Scientist: The target is Endonuclease III from Enterobacterales, with this sequence: MNKVIKIYEILKDTQPTYEETEHDWMRNGLSSTPFKHLVSCALSTVTTTARTVKACNALYAEVKNFDDIRKLSDERLIELIKPVAHYNRKARTLKKMCDIIVDDYDNRIPDTKEELLRLPGIGQKCANLMLNYKYEKPVIAVDTHIHRVINRLGIVRASTHEKSAEQLNDITPEEYKKHAHEWLIAVGMNICKPRKPHCSECPVSAYCDYYRQRAA

The starting minibinder is: MDLEELLEISVRKYKEARRRGLSDEEIARQLFEYLKEAFRELDYDLDDEMIRLYIDWVRNEAEEELRRQ

Here is the predicted structure of the unmutated complex.
Amino acid sequence: MNKVIKIYEILKDTQPTYEETEHDWMRNGLSSTPFKHLVSCALSTVTTTARTVKACNALYAEVKNFDDIRKLSDERLIELIKPVAHYNRKARTLKKMCDIIVDDYDNRIPDTKEELLRLPGIGQKCANLMLNYKYEKPVIAVDTHIHRVINRLGIVRASTHEKSAEQLNDITPEEYKKHAHEWLIAVGMNICKPRKPHCSECPVSAYCDYYRQRAA
Amino acid sequence: MDLEELLEISVRKYKEARRRGLSDEEIARQLFEYLKEAFRELDYDLDDEMIRLYIDWVRNEAEEELRRQ
């Protein structure tokens, strides 16, 4: 059994969870439909969870679909999403995204990686989250926490989130992919912290390059 | 540090510099250097324009807080 499979089998058995995550907006009803998931994810970039929730609650009180966003004045949309970082730019890209979905996709969110990445405001992480959670296409989304964990473990060797995601998805057996994000991000947020990782509490420390190099 | 801590620290830095009488331009210059390194450490790839827009956001939040206090 190779190192990657051993790590995933331990994660499967221990079922690591987390109470706080950059994805808390997903637990607040802000991802209950594909529409909300896509828009909330696009607004969440470089933005705290609290501010994402505030903006999305205000927005969804007035809109229920992509057409509703198109009908808002630019000024009203900006006012509603003002709590998020880069709100002027996000308002413009959100309008353009809605135009494309309504006009080019007949009001249907595309379900391939390539098409999602063509939508304004949608990057690798958001596309992978959408595929994994809403379309049950097992693609692992990699954020800063997962990036740190998998590089420290030594199962990928990459300097960017995009390269980490490519390598992780390539090496991860299909059966683990739909759970990998949840397990790995829980390790990263609760245990494998940026400055003071709690390696003694880490369920996979026996297979971790970072830990073995420091524990020797 | 996370994004919540970064925003809190940035707003506090702006308010403190404002109380010392620094101009908006001087504060923005100091915040730019701080944020450039902070975002790099958090593995966010923001260009200079995006950092400047973030500073405008921080300024608006700091000014709003000062008006309420």

Colleague: All structures and effects here are a model's predictions, plausible but unverified by measurement.

Scientist: I need a binder at least as good as the starting one, our template. Does M50H clear that bar?

Colleague: No, it is predicted to fall short. The binder's Met50, in helix 3, lies against the target's His86 and Arg89, and its backbone hydrogen-bonds to His86. With histidine there, the model finds no reliable placement for the binder. A polar ring may fit less well than a flexible, nonpolar chain. The template stays.

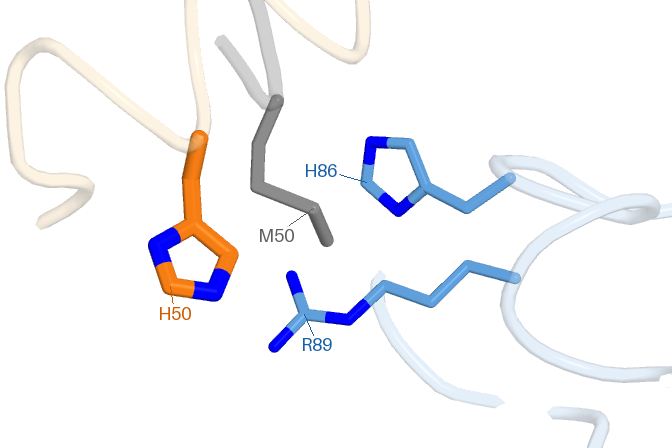
M50H, with the old side chain in gray, the new one in orange, and the target's His86 and Arg89 in blue. Only one of the repeated predictions is pictured each time, with dashes for its possible hydrogen bonds; the discussion ignores those that don't recur across predictions.

Scientist: How's binding affected by M1L?

Colleague: Positively, in the prediction. Met1, in the loop at the binder's N-terminus, has no consistent contact with the target, whereas leucine just grazes the target's Pro194. So faint a touch hardly explains the gain. M1L joins the template.

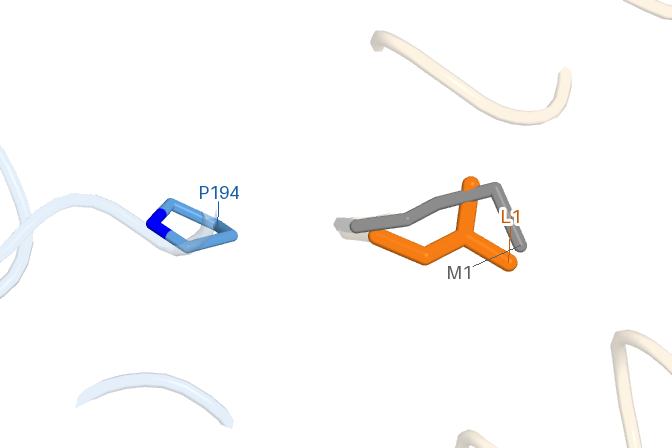
M1L near the target's Pro194, with the old binder laid onto the new pose.

Scientist: Is W57F an improvement over that template?

Colleague: No, it's a large predicted step backward. The binder's Trp57, in helix 3, nestles against the target's Arg51, Pro83, Val84, Ala85 and Tyr87, and hydrogen-bonds to the backbone of Pro83 and Val84. The phenylalanine design has no convincing bound arrangement. Its ring is smaller and lacks the indole NH, so it probably gives up both packing and hydrogen bonding.

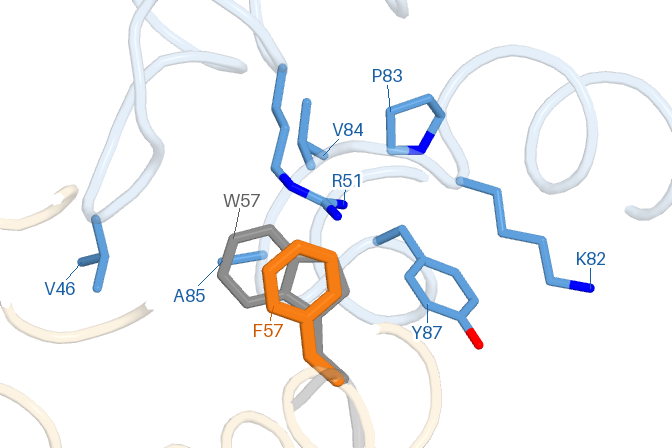
W57F laid onto the earlier pose, among the target's Arg51, Pro83, Val84, Ala85 and Tyr87.

Scientist: Does Y54L at least match the template?

Colleague: No, it is expected to fall far short. Tyr54, on the binder's helix 3, rests against Val46 and Ala85 in the target's loops. With leucine, the model cannot settle on a complex. Leucine is hydrophobic too, but may lack the reach and flat face to span those residues.

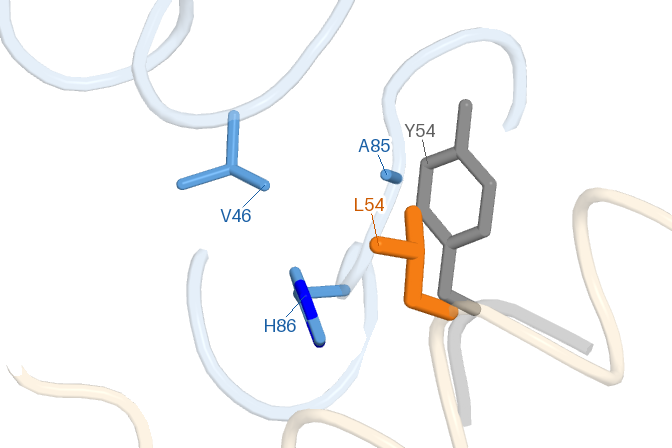
Y54L beside the target's Val46, Ala85 and His86.

Scientist: What does Y54S do to binding?

Colleague: It weakens predicted binding sharply. Serine is small and polar, so it would probably leave a gap where the binder's tyrosine covers the target's Val46 and Ala85. No dependable pose emerges, which suggests that a hydroxyl without the ring is of little use.

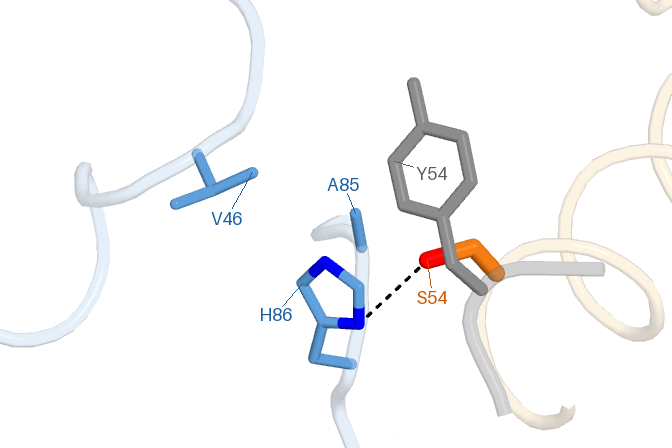
Y54S with the target's Val46, Ala85 and His86.

Scientist: Does E5M improve on the template?

Colleague: No, the model makes it a step backward. Glu5, in the binder's helix 1, only brushes the target's Arg195, and methionine does the same, so the contacts don't explain the drop. Losing a negative charge near arginine might matter, since charges attract without close packing.

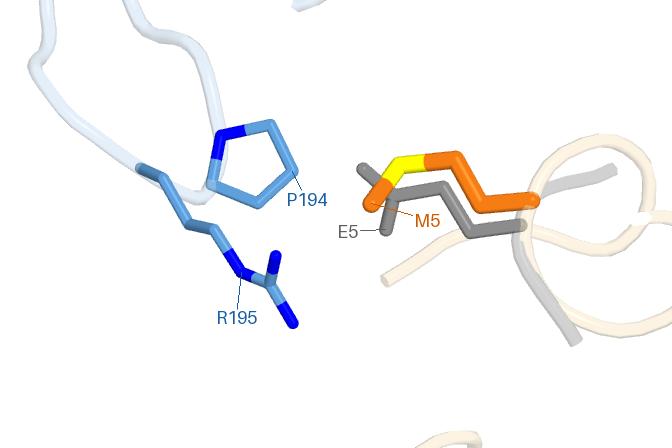
E5M near the target's Pro194 and Arg195.

Scientist: Is W57V at least as good as the template?

Colleague: No, its computed binding is far poorer. Valine is short and branched, and seems unable to fill the space that the binder's Trp57 occupies between the target's Arg51 and the loop around Val84. Its side chain also cannot hydrogen-bond to that loop. The binder's position becomes uncertain.

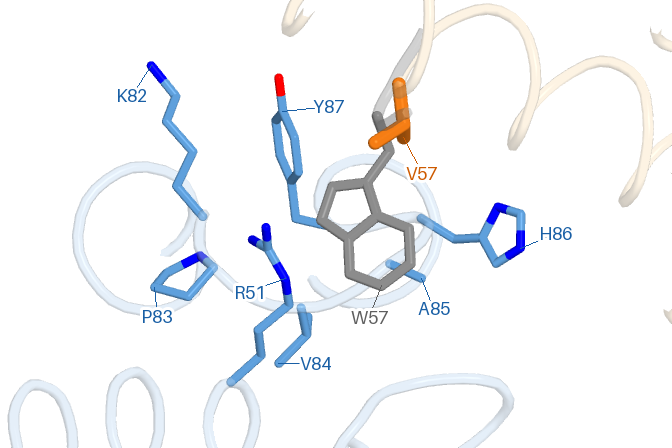
W57V among the target's Arg51, Pro83, Val84, Ala85 and Tyr87.

Scientist: How does binding respond to Y54F?

Colleague: Very negatively, according to the model. Phenylalanine keeps the ring that meets the target's Val46 and Ala85 and removes only the hydroxyl, yet no trustworthy complex results. The binder's Tyr54 shows no hydrogen bond to the target, so the contacts leave this unexplained. Taken with leucine and serine, it suggests that ring and hydroxyl are needed together.

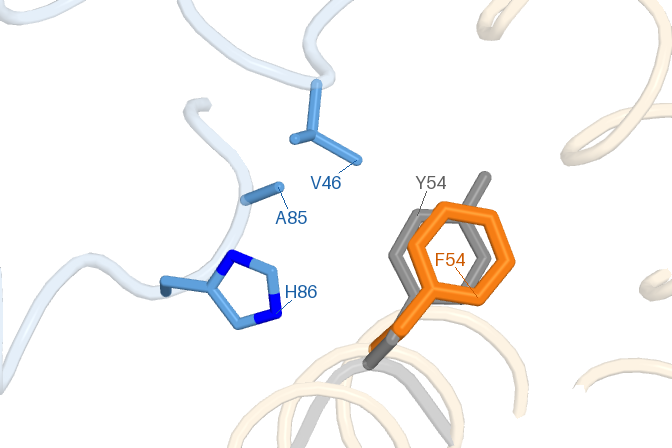
Y54F laid onto the earlier pose, beside the target's Val46, Ala85 and His86.

Scientist: Is the M50Y design a better binder than the template?

Colleague: No, it is predicted to be much worse. The binder's methionine fits along the target's His86 and Arg89, while tyrosine leaves the docking unresolved. As with histidine, a rigid ring may be unable to follow a surface that a slender, bendable chain can.

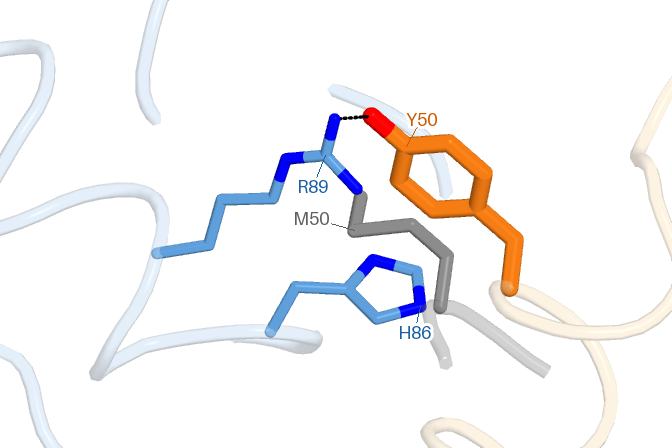
M50Y beside the target's His86 and Arg89.

Scientist: With the template as the bar, does E5Q clear it?

Colleague: No, it misses by a wide margin in the prediction. Glutamine has nearly the shape of the binder's Glu5 but no charge, and the model loses any clear placement. Both swaps here remove an acid near the target's Arg195, which points to electrostatics, though that light contact doesn't explain why glutamine costs so much.

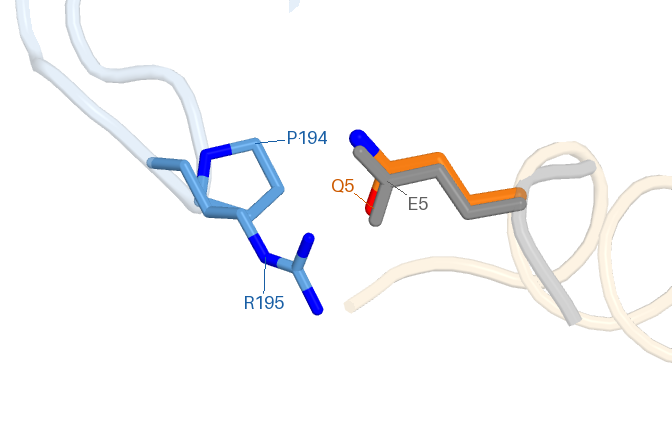
E5Q near the target's Pro194 and Arg195.

Scientist: How's binding affected by Y44E?

Colleague: The predicted effect is strongly negative. Tyr44, in the binder's loop between helices 2 and 3, leans on the target's Val46, as do the binder's Leu3, Phe39, Leu46 and Tyr54. Glutamate yields no well-defined complex, plausibly because it trades an aromatic ring for a charge in that hydrophobic cluster.

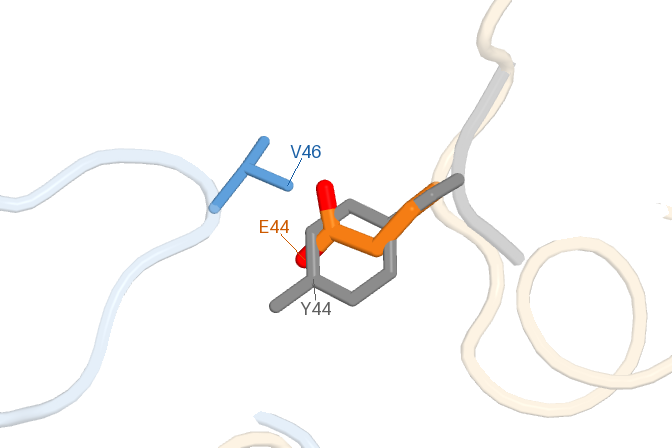
Y44E beside the target's Val46.

Scientist: Is L35V an improvement?

Colleague: No, it's a major setback for modelled binding. Leu35, in the binder's helix 2, has no persistent contact with the target, yet with valine the binder cannot be placed reliably. The interface offers no explanation. Valine is shorter and less suited to helices, so it may disturb the binder's own fold.

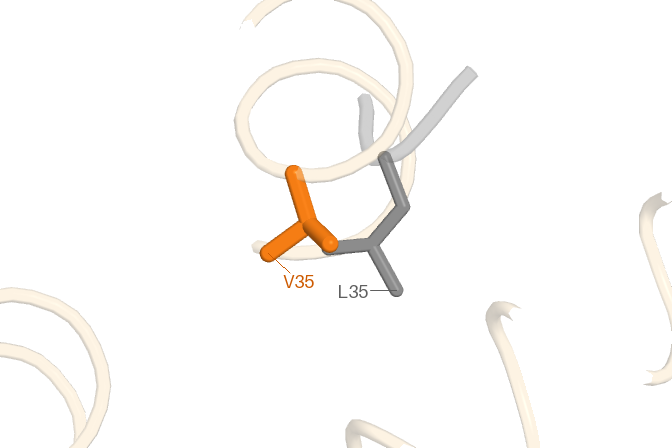
L35V, with no target residue close enough to be drawn.

Scientist: Does D43G hold up against the template?

Colleague: Yes, and it is predicted to surpass it. Asp43, in the binder's loop after helix 2, contacts the target's Thr160 and His161 and hydrogen-bonds to the His161 backbone. Glycine makes a backbone-to-backbone hydrogen bond with His161 instead. The binder's Tyr44 now meets His161 too, and its Leu42 backbone regains a hydrogen bond to the target's Thr144 seen in the starting design. Glycine's flexibility may let the loop sit more snugly. The template now carries M1L+D43G.

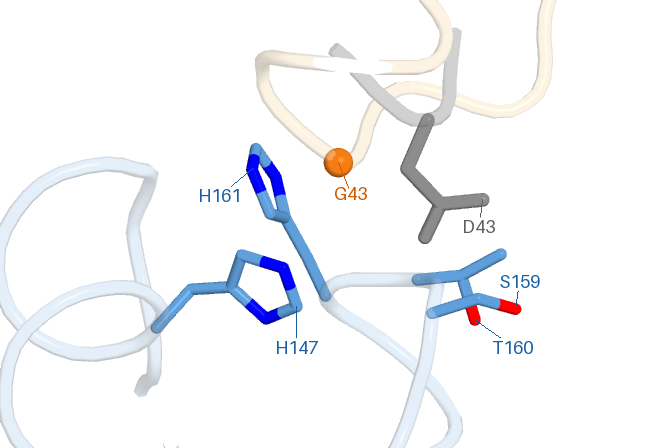
D43G with the target's His147, Ser159, Thr160 and His161.

Scientist: On this template, what does Y54L do to binding?

Colleague: It lowers predicted binding greatly. This time there is a pose to inspect: leucine keeps contact with the target's Val46 but trades Ala85 for His86, to which its backbone hydrogen-bonds. The binder's Asp45 also picks up the target's Thr160. However, the binder loses a salt bridge that Glu5 makes with the target's Arg195 in this template, and its Leu7 and Tyr44 come away from the target's Arg51 and Val46, respectively. Tyrosine may therefore help align the whole interface.

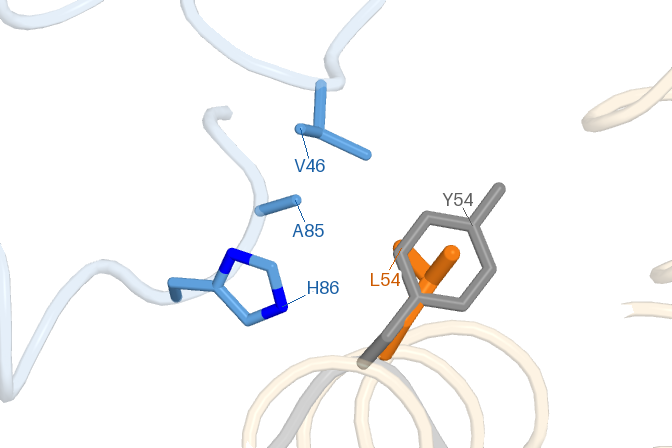
Y54L with the target's Val46, Ala85 and His86.

Scientist: Does Y44N beat the template?

Colleague: No, the model puts it far behind. The binder's Tyr44 now lies against both Val46 and His161 of the target, whereas asparagine only skims those two and Thr144. A new contact between the binder's Leu53 and the target's His86 doesn't compensate. Like glutamate, asparagine probably lacks the broad surface this position needs.

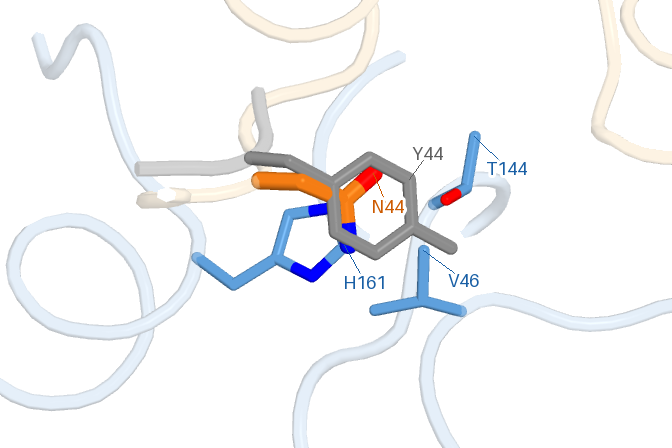
Y44N among the target's Val46, Thr144 and His161.

Scientist: Is E49Y at least on a level with the template?

Colleague: No, it is expected to bind far less well. Glu49, in the binder's helix 3, makes only glancing contact with the target's Arg89, and tyrosine leaves the bound position in doubt. Lost charge attraction or added bulk could be responsible, but that contact alone doesn't account for so large a drop.

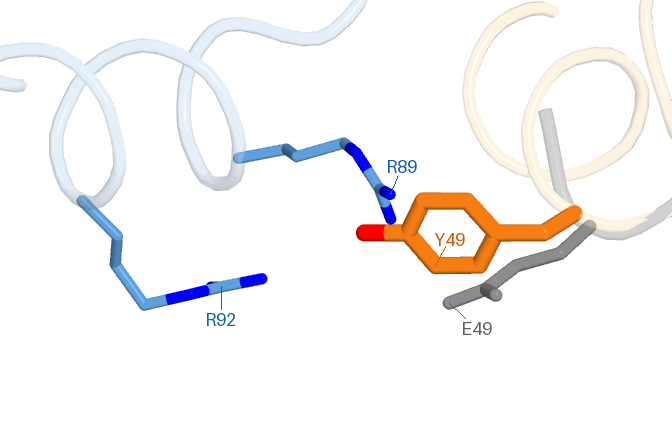
E49Y laid onto the earlier pose, near the target's Arg89 and Arg92.

Scientist: How's binding affected by L53E?

Colleague: Positively, the model predicts. Leu53, in the binder's helix 3, scarcely reaches the target's His86 and Arg89. Glutamate settles against His86 and forms a salt bridge with Arg89, though the binder's Trp57 loses its packing against the target's Pro83. An acid seems to suit this basic patch better than a hydrocarbon does. L53E is kept.

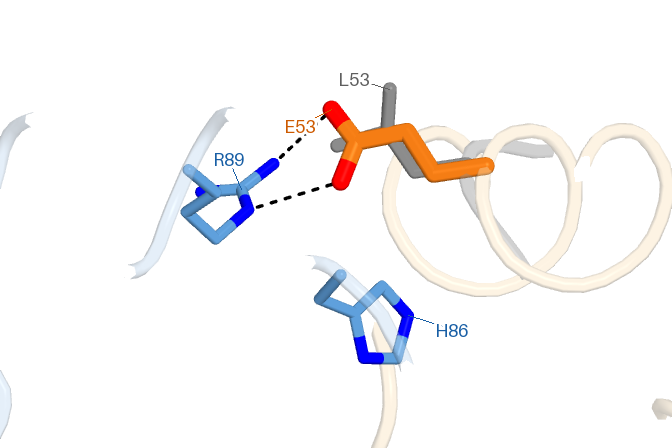
L53E beside the target's His86 and Arg89.

Scientist: Which design comes out best overall?

Colleague: M1L+D43G+L53E, which is predicted to bind far better than the start and has a confidently modelled interface. Its sequence is: LDLEELLEISVRKYKEARRRGLSDEEIARQLFEYLKEAFRELGYDLDDEMIREYIDWVRNEAEEELRRQ

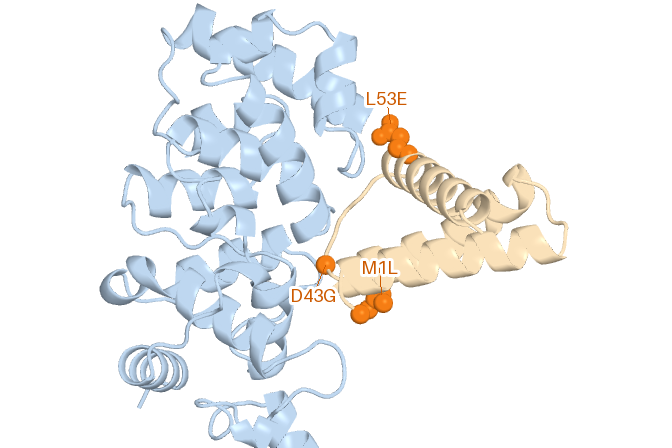
The whole final complex, with the target pale blue, the binder pale orange, and the M1L+D43G+L53E positions as orange spheres.

Scientist: So what does this target want from a binder?

Colleague: The predictions favor a hydrophobic center built around aromatic residues. The binder's Trp57 supplies a broad ring and a hydrogen bond to the target's Val84 backbone. Its Tyr54 spans the target's Val46 and Ala85, and its Tyr44 spans the target's Val46 and His161. The binder's Leu3, Phe39 and Leu46 complete the cluster around Val46, while its flexible Met50 follows the target's His86 and Arg89.

Around that center, they favor acids facing the target's arginines: Glu5 toward Arg195, Glu49 and Glu53 toward Arg89, and Glu61 toward Arg51. They also prefer glycine at binder position 43, where the backbone pairs with the target's His161, and, for less clear reasons, leucine at positions 1 and 35.

In the binder, they argue against shrinking Trp57, replacing Tyr54 even with phenylalanine, putting smaller polar residues at 44 or rings at 50, and removing the charge at 5 or 49.